# Side-chain substitutions in a minibinder against an ABM domain protein

The starting design is a 65-residue helical minibinder that lays its first helix across an ABM domain-containing protein from leotiomyceta. All structures, and all gains, losses and ties described here, are computed rather than measured.

Target sequence: MSFQVADVDKNLIHGALILTPKPEHIDEICSELSKLAKWIEANEPGTLVFSIAQAHSIKEIGGEGPTTIGVTVVFANQAAAEEHRSSPKLQAFIAKGKEENKLTGPPEIRSLTPSGGFLRKPPQ

Starting binder sequence: DDDDDVDPWSILDFLMSALIILNRARQNGGVTPEDEAEIRRAAREEGISPRRAAREEREVRRALQ

Backbone model:
Amino acid sequence: MSFQVADVDKNLIHGALILTPKPEHIDEICSELSKLAKWIEANEPGTLVFSIAQAHSIKEIGGEGPTTIGVTVVFANQAAAEEHRSSPKLQAFIAKGKEENKLTGPPEIRSLTPSGGFLRKPPQ
Amino acid sequence: DDDDDVDPWSILDFLMSALIILNRARQNGGVTPEDEAEIRRAAREEGISPRRAAREEREVRRALQ
Repeated sequence: MSFQVADVDKNLIHGALILTPKPEHIDEICSELSKLAKWIEANEPGTLVFSIAQAHSIKEIGGEGPTTIGVTVVFANQAAAEEHRSSPKLQAFIAKGKEENKLTGPPEIRSLTPSGGFLRKPPQ
Repeated sequence: DDDDDVDPWSILDFLMSALIILNRARQNGGVTPEDEAEIRRAAREEGISPRRAAREEREVRRALQ
């Protein structure tokens, strides 16, 4: 089954976050994000997507930037986004981050407006 | 920039708050003085300068158009 992104409910809130970790901490941060994602999946039904990926440079096309961590989120509506923002697990994740100085620079966060495309479930 | 010493996680914390507030404001038909005060308070709590906060708010507002 697939959905056209342009047909998705306009109340959905899309976001993208890019973290720039110190290289020695990439796996740890991904692991902590994955634990948070499992909790979100179980406890925040209004968070429809919480996807974590690493972005690597491709030297063959001149890529030389550091590995970053990208998080894509989709919330069902404003109330779901607010619930996620005030979540004790998210707050604890942020508080631990403030304590441990594992990023090399400020994160980027973007609000996304869907322009097209699709989502598809894997074949069963 | 004057905020170079601000903890990256504090910047993330502020940005998440600003996005939530501004999206609510968009759904409510505009940004109110209360909304702007809430954003300024979030910036102060995280040690973000008023200049940086205004710049980030402007970028978020443009993205939500």

Binder W9 rests against target F93, I94, G97, K98 and L103, while binder L12, L15 and L19 cover strand residues L17 and I109 of the target. Binder I20 meets a target helix at A81, E82 and R85. Salt bridges link binder D13 to target R85 and K98, and binder E46 to K98.

## S10Q, L15K, I20V and R24L

With S10Q, L15K, I20V and R24L, the binder is predicted to bind far more loosely than the starting design. No reliable placement emerges, so only the old contacts offer clues. L15K puts a charge where leucine touched target I109, and I20V shortens the side chain lying against target A81, E82 and R85. Either could contribute, as could the other two substitutions.

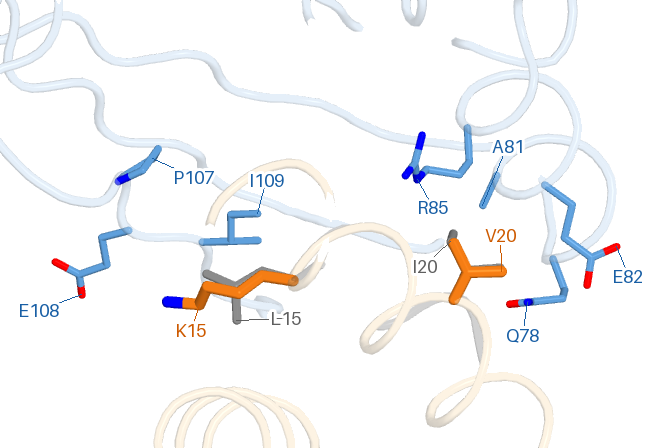
I20V and L15K near target A81, E82, R85 and I109, with old side chains gray, new ones orange and target residues blue. Dashes in these pictures mark polar contacts in a single prediction; a bond that most other predictions lack is treated as absent in the text.

## R24M and Q27P

R24M with Q27P is a large predicted setback, and the docking is uncertain. Binder R24 lay against target Q78, which Q27 only grazed. Proline lacks the backbone NH that a helix needs, so distortion of the first helix is plausible, although losing the arginine may also matter.

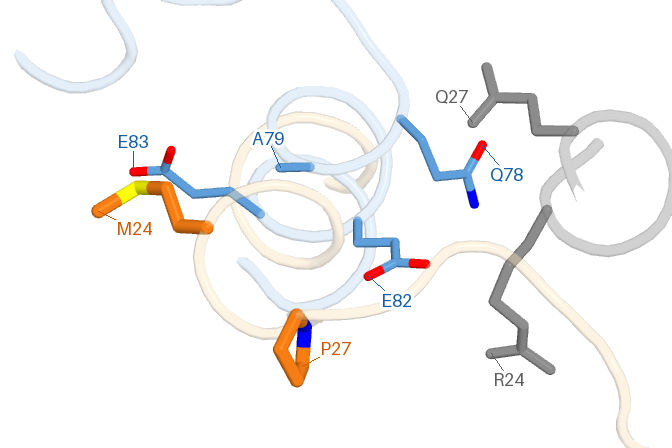
R24M and Q27P, laid onto the earlier design's pose, near target Q78 and E82.

## D13N and E46R

By the model's reckoning, the D13N and E46R variant binds about as well as the starting design. Binder N13 gives up the salt bridges to target R85 and K98, keeps touching I94 and hydrogen-bonds to Q91. Binder R46 also loses its bridge to K98, but binder D7 forms one, perhaps compensating. Neither substitution is kept from this variant.

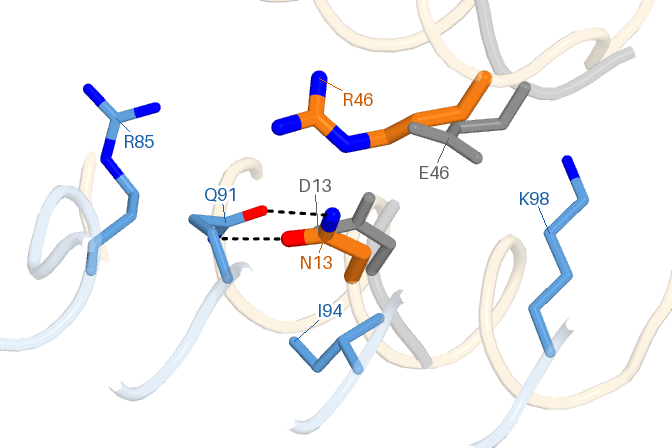
D13N and E46R near target R85, Q91, I94 and K98.

## N23R and E46D

N23R and E46D yield a binder predicted to be roughly equivalent to the starting design. The longer R23 trades a hydrogen bond to target Q78 for one to S111 and leans on target I13 and Q78. Binder D46 retains the salt bridge to target K98. The exchange appears even, and the starting design remains the reference.

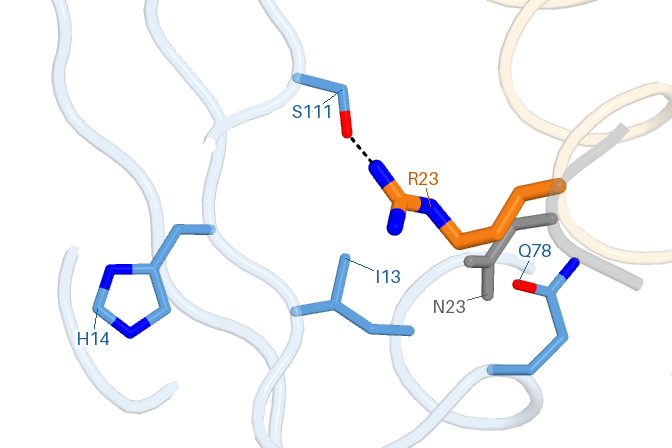
N23R near target I13, Q78 and S111.

## I11Y and N23Q

I11Y and N23Q are predicted to roughly preserve affinity. Binder Y11 adds target P107 to the existing contact with P106, while Q23 touches target I13 and no longer hydrogen-bonds to Q78. Position 23 thus seems to accept several polar side chains. The pair is not carried forward.

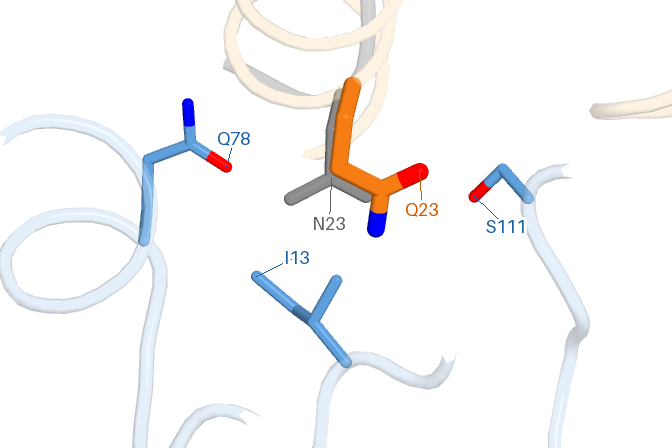
N23Q near target I13, Q78 and S111.

## W9V and R24Y

If the binder takes on W9V and R24Y, its engagement will likely be severely impaired. The model finds no dependable binding arrangement. Valine cannot match the tryptophan's reach across target F93, I94 and L103, or its side-chain hydrogen bonding. This is a likely cause, though R24Y also alters the contact with target Q78.

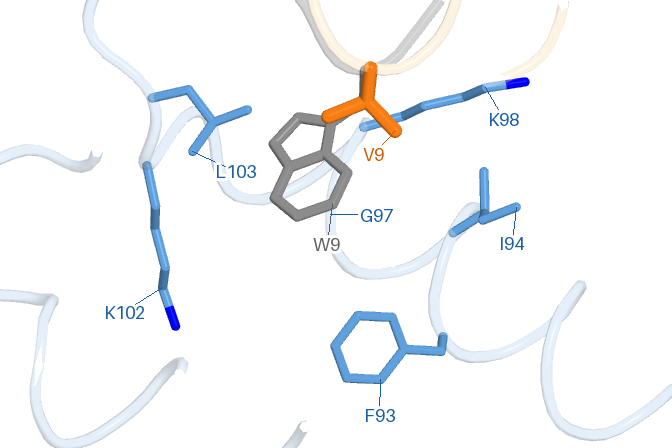
W9V near target F93, I94, G97, K98 and L103.

## D13N and D35E

With D13N and D35E, the binder is predicted to bind more tightly than the starting design. Binder N13 again hydrogen-bonds to target Q91, and target R85, released from D13, pairs with E38 on the binder's second helix. Position 35 has no persistent target contact before or after. Since D13N gave no net gain alongside E46R, the benefit may depend on keeping E46 or on an indirect effect of E35. This becomes the best design so far.

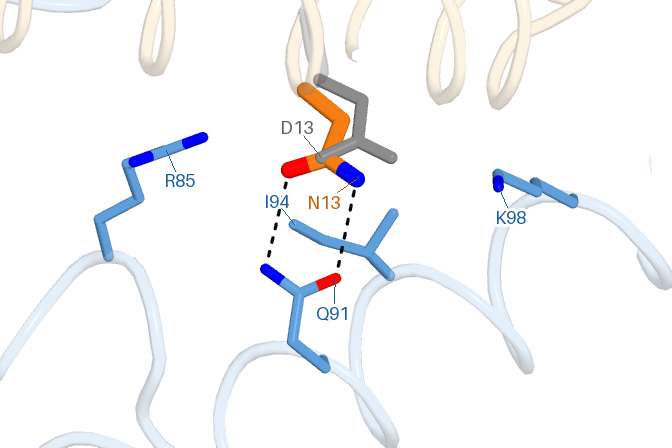
D13N near target R85, Q91, I94 and K98.

## L12Y, N13R, I20P and L64D

L12Y, N13R, I20P and L64D amount to a major predicted setback, with no trustworthy pose. Tyrosine may crowd the space beside target L17 and P107, arginine brings positive charge near target R85 and K98, and proline interrupts the binding helix. Binder L64 only brushed target S111. These effects cannot be separated.

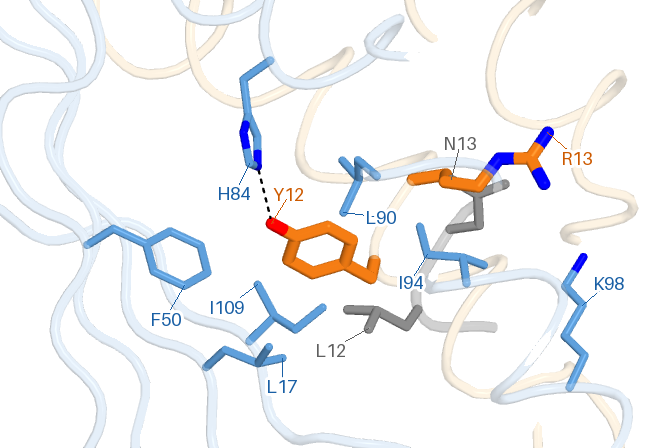
L12Y and N13R near target L17, L90, I94 and K98.

## D7S, S10D, R24A and L64Y

The D7S, S10D, R24A and L64Y variant is modelled as a weaker binder than the best design so far. Alanine removes the salt bridge that binder R24 now makes with target E82, and the bridges from binder E38 and E46 also disappear. Binder S7 still touches target K98, and Y64 rests on target S111. New bridges from binder D10 to target K98 and binder E59 to target R110 apparently do not make up the loss.

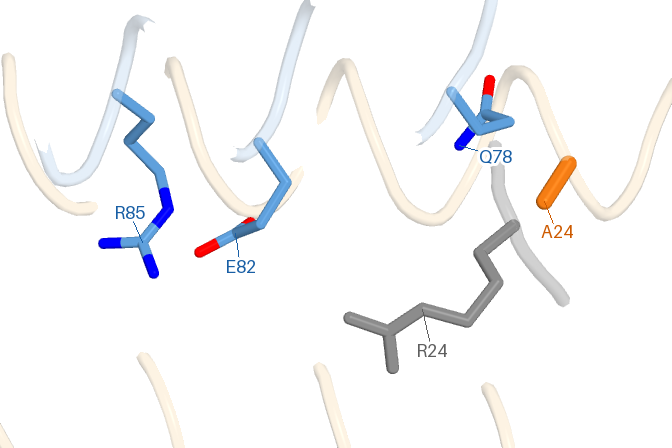
R24A near target Q78, E82 and R85.

## L12I and L19Y

Relative to the best design so far, L12I and L19Y make a better predicted binder. Binder I12 keeps target L17 and P107 and adds I109. The Y19 ring extends along the target strand from I109 to R110 and S111. Binder W9 reaches target L19 but loses its hydrogen bond to the backbone of target G97. Fuller coverage of the strands probably explains the gain, and both substitutions are carried forward.

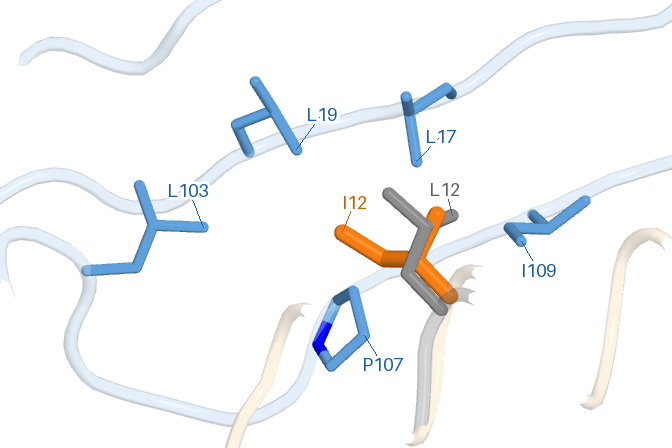
L12I near target L17, L19, P107 and I109.

## L15F, I20D, N23D and E38I

L15F, I20D, N23D and E38I are predicted to reduce affinity sharply, leaving the binder's position unresolved. I20D replaces a nonpolar contact with a negative charge near target E82, and N23D adds another acid nearby. E38I removes the partner of target R85, while L15F adds bulk beside target I109. Any of these may be costly.

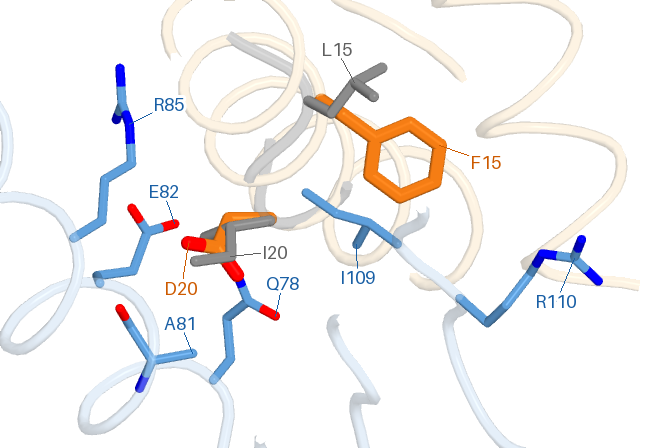
I20D and L15F, laid onto the earlier design's pose, near target A81, E82, R85 and I109.

## D1S, D7N, I12V and A18L

With D1S, D7N, I12V and A18L, engagement will likely be enhanced. Binder N7 adds a hydrogen bond to the backbone of target K98, plausibly because its amide can donate one where aspartate cannot. The smaller V12 retains target L17, P107 and I109. Positions 1 and 18 make no lasting target contact, so any contribution from them is presumably indirect. All four enter the best design so far.

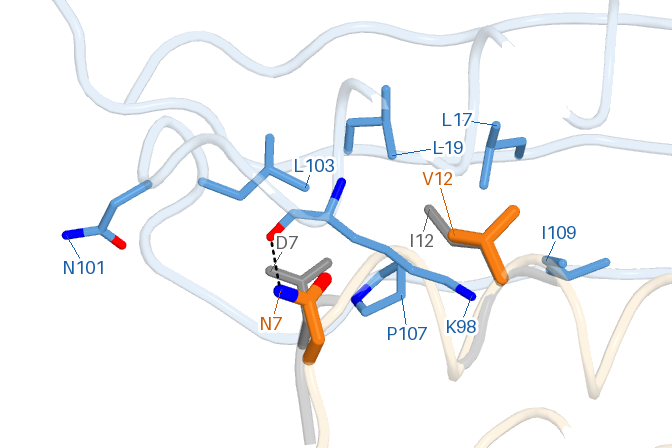
I12V and D7N near target L17, K98, P107 and I109.

## S10D and V12A

S10D and V12A are predicted to loosen binding greatly. Binder A12 touches only target P107, losing L17 and I109, which suggests that alanine underfills the site. Binder D10 forms a salt bridge with target K98, but binder N7 loses its hydrogen bond to that residue. Both variants containing S10D fare worse, so it may share the blame.

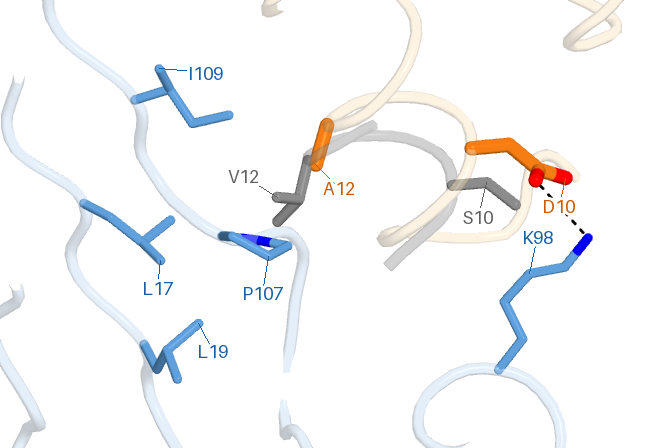
V12A and S10D near target L17, K98, P107 and I109.

## Y19V, I20Q, I21W and E38S

Y19V, I20Q, I21W and E38S are a large computed setback. Binder V19 keeps only target S111, abandoning I109 and R110. Binder Q20 hydrogen-bonds to target R85 but no longer lies against it or A81, and neither W21 nor S38 maintains contact with R85. The new polar contacts seem a poor exchange for this packing and the salt bridge.

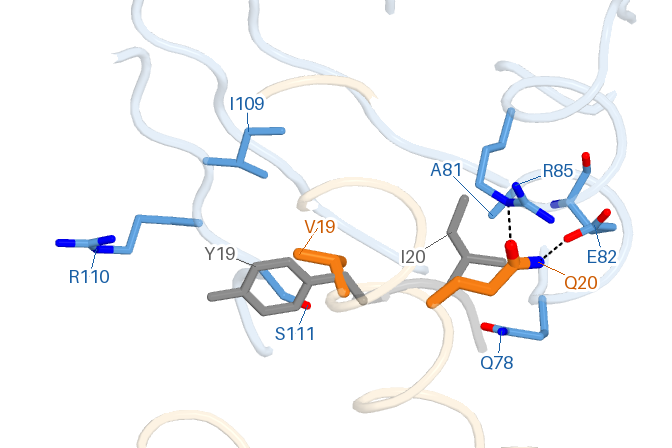
I20Q and Y19V near target A81, E82, R85, I109, R110 and S111.

## W9H and N13V

By the model's reckoning, the W9H and N13V variant is much weaker than the best design so far. Binder H9 hydrogen-bonds to the target backbone at G97 and K102 but loses target L19, F93 and I94. Binder V13 still touches target I94 but cannot hydrogen-bond to Q91. Both the smaller, more polar ring and the missing amide probably matter.

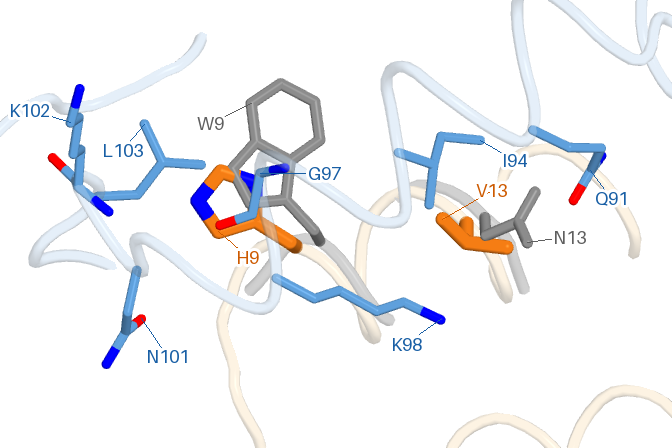
W9H and N13V near target Q91, I94, G97, K102 and L103.

## I11M and R24H

I11M and R24H give a poorer predicted binder than the best design so far. Binder M11 touches target P107 just as isoleucine did. Binder H24 stays against target Q78 but loses the salt bridge to E82. That bridge seems worth more than relief from the arginine's repulsion by nearby target R85.

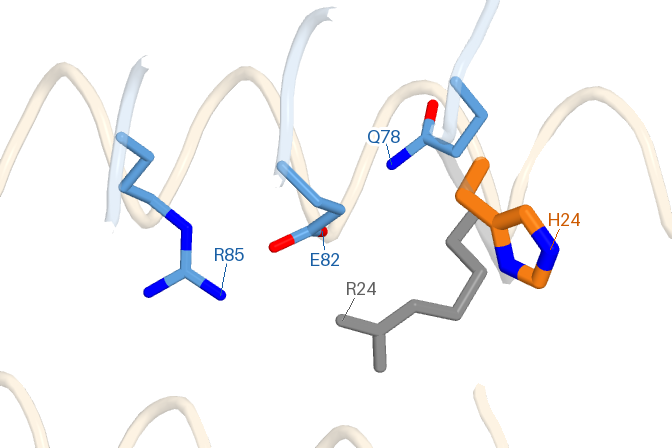
R24H near target Q78, E82 and R85.

## N7D and N13L

N7D and N13L are predicted to reduce affinity substantially. Reverting binder position 7 removes the hydrogen bond to the backbone of target K98. Binder L13 lies against target R85 and I94 but forfeits the bond to Q91, and binder S17 and I21 stop packing against R85. The result is consistent with both asparagines being useful, without isolating either.

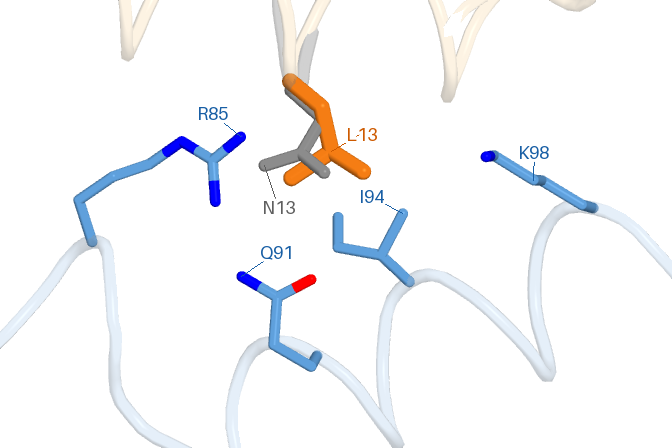
N13L near target R85, Q91, I94 and K98.

## P8A and W9F

With P8A and W9F, engagement will likely be impaired. Binder A8 keeps target L103 but loses P107. Binder F9 retains the tryptophan's contacts except target L19, which may explain why the decline is smaller than in the valine and histidine variants. Neither substitution is adopted.

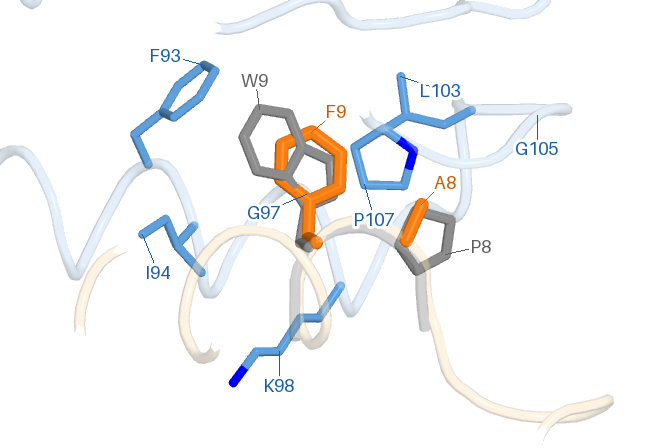
W9F and P8A near target F93, I94, L103 and P107.

## The final design

The best design overall carries D1S, D7N, L12V, D13N, A18L, L19Y and D35E. It is predicted to bind far better than the starting design, and its interface is modelled with confidence.

Final binder sequence: SDDDDVNPWSIVNFLMSLYIILNRARQNGGVTPEEEAEIRRAAREEGISPRRAAREEREVRRALQ

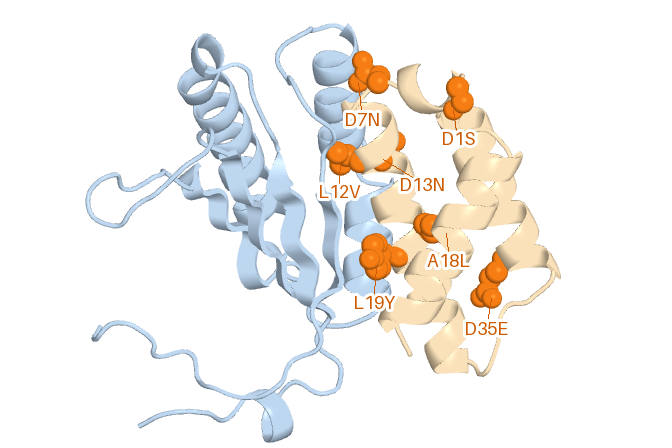
The final complex, with the target pale blue, the binder pale orange and side chains that differ from the start as orange spheres.

## What the target wants from a binder

The predictions favor an unbroken first helix with a mostly nonpolar face, though every variant combines substitutions and individual preferences remain inferences. Binder position 9 suits tryptophan, which spans target L19, F93, I94 and L103. Position 12 suits a branched aliphatic residue such as valine against target L17, P107 and I109. Binder L15 and Y19 cover the target strand around I109, and binder I20 fits against target A81, E82 and R85.

Around this core, the predictions favor binder asparagines at 7 and 13, for the backbone of target K98 and for target Q91. They also favor retaining binder R24 opposite target E82, and acids at binder 38 and 46 opposite target R85 and K98. Binder position 23 tolerates several polar side chains.

The predictions argue against smaller residues at binder 9, alanine or tyrosine at 12, aspartate at 10, nonpolar residues at 13, replacement of I20 or R24, and new prolines within the first helix. An added salt bridge or hydrogen bond does not appear to repay lost nonpolar packing.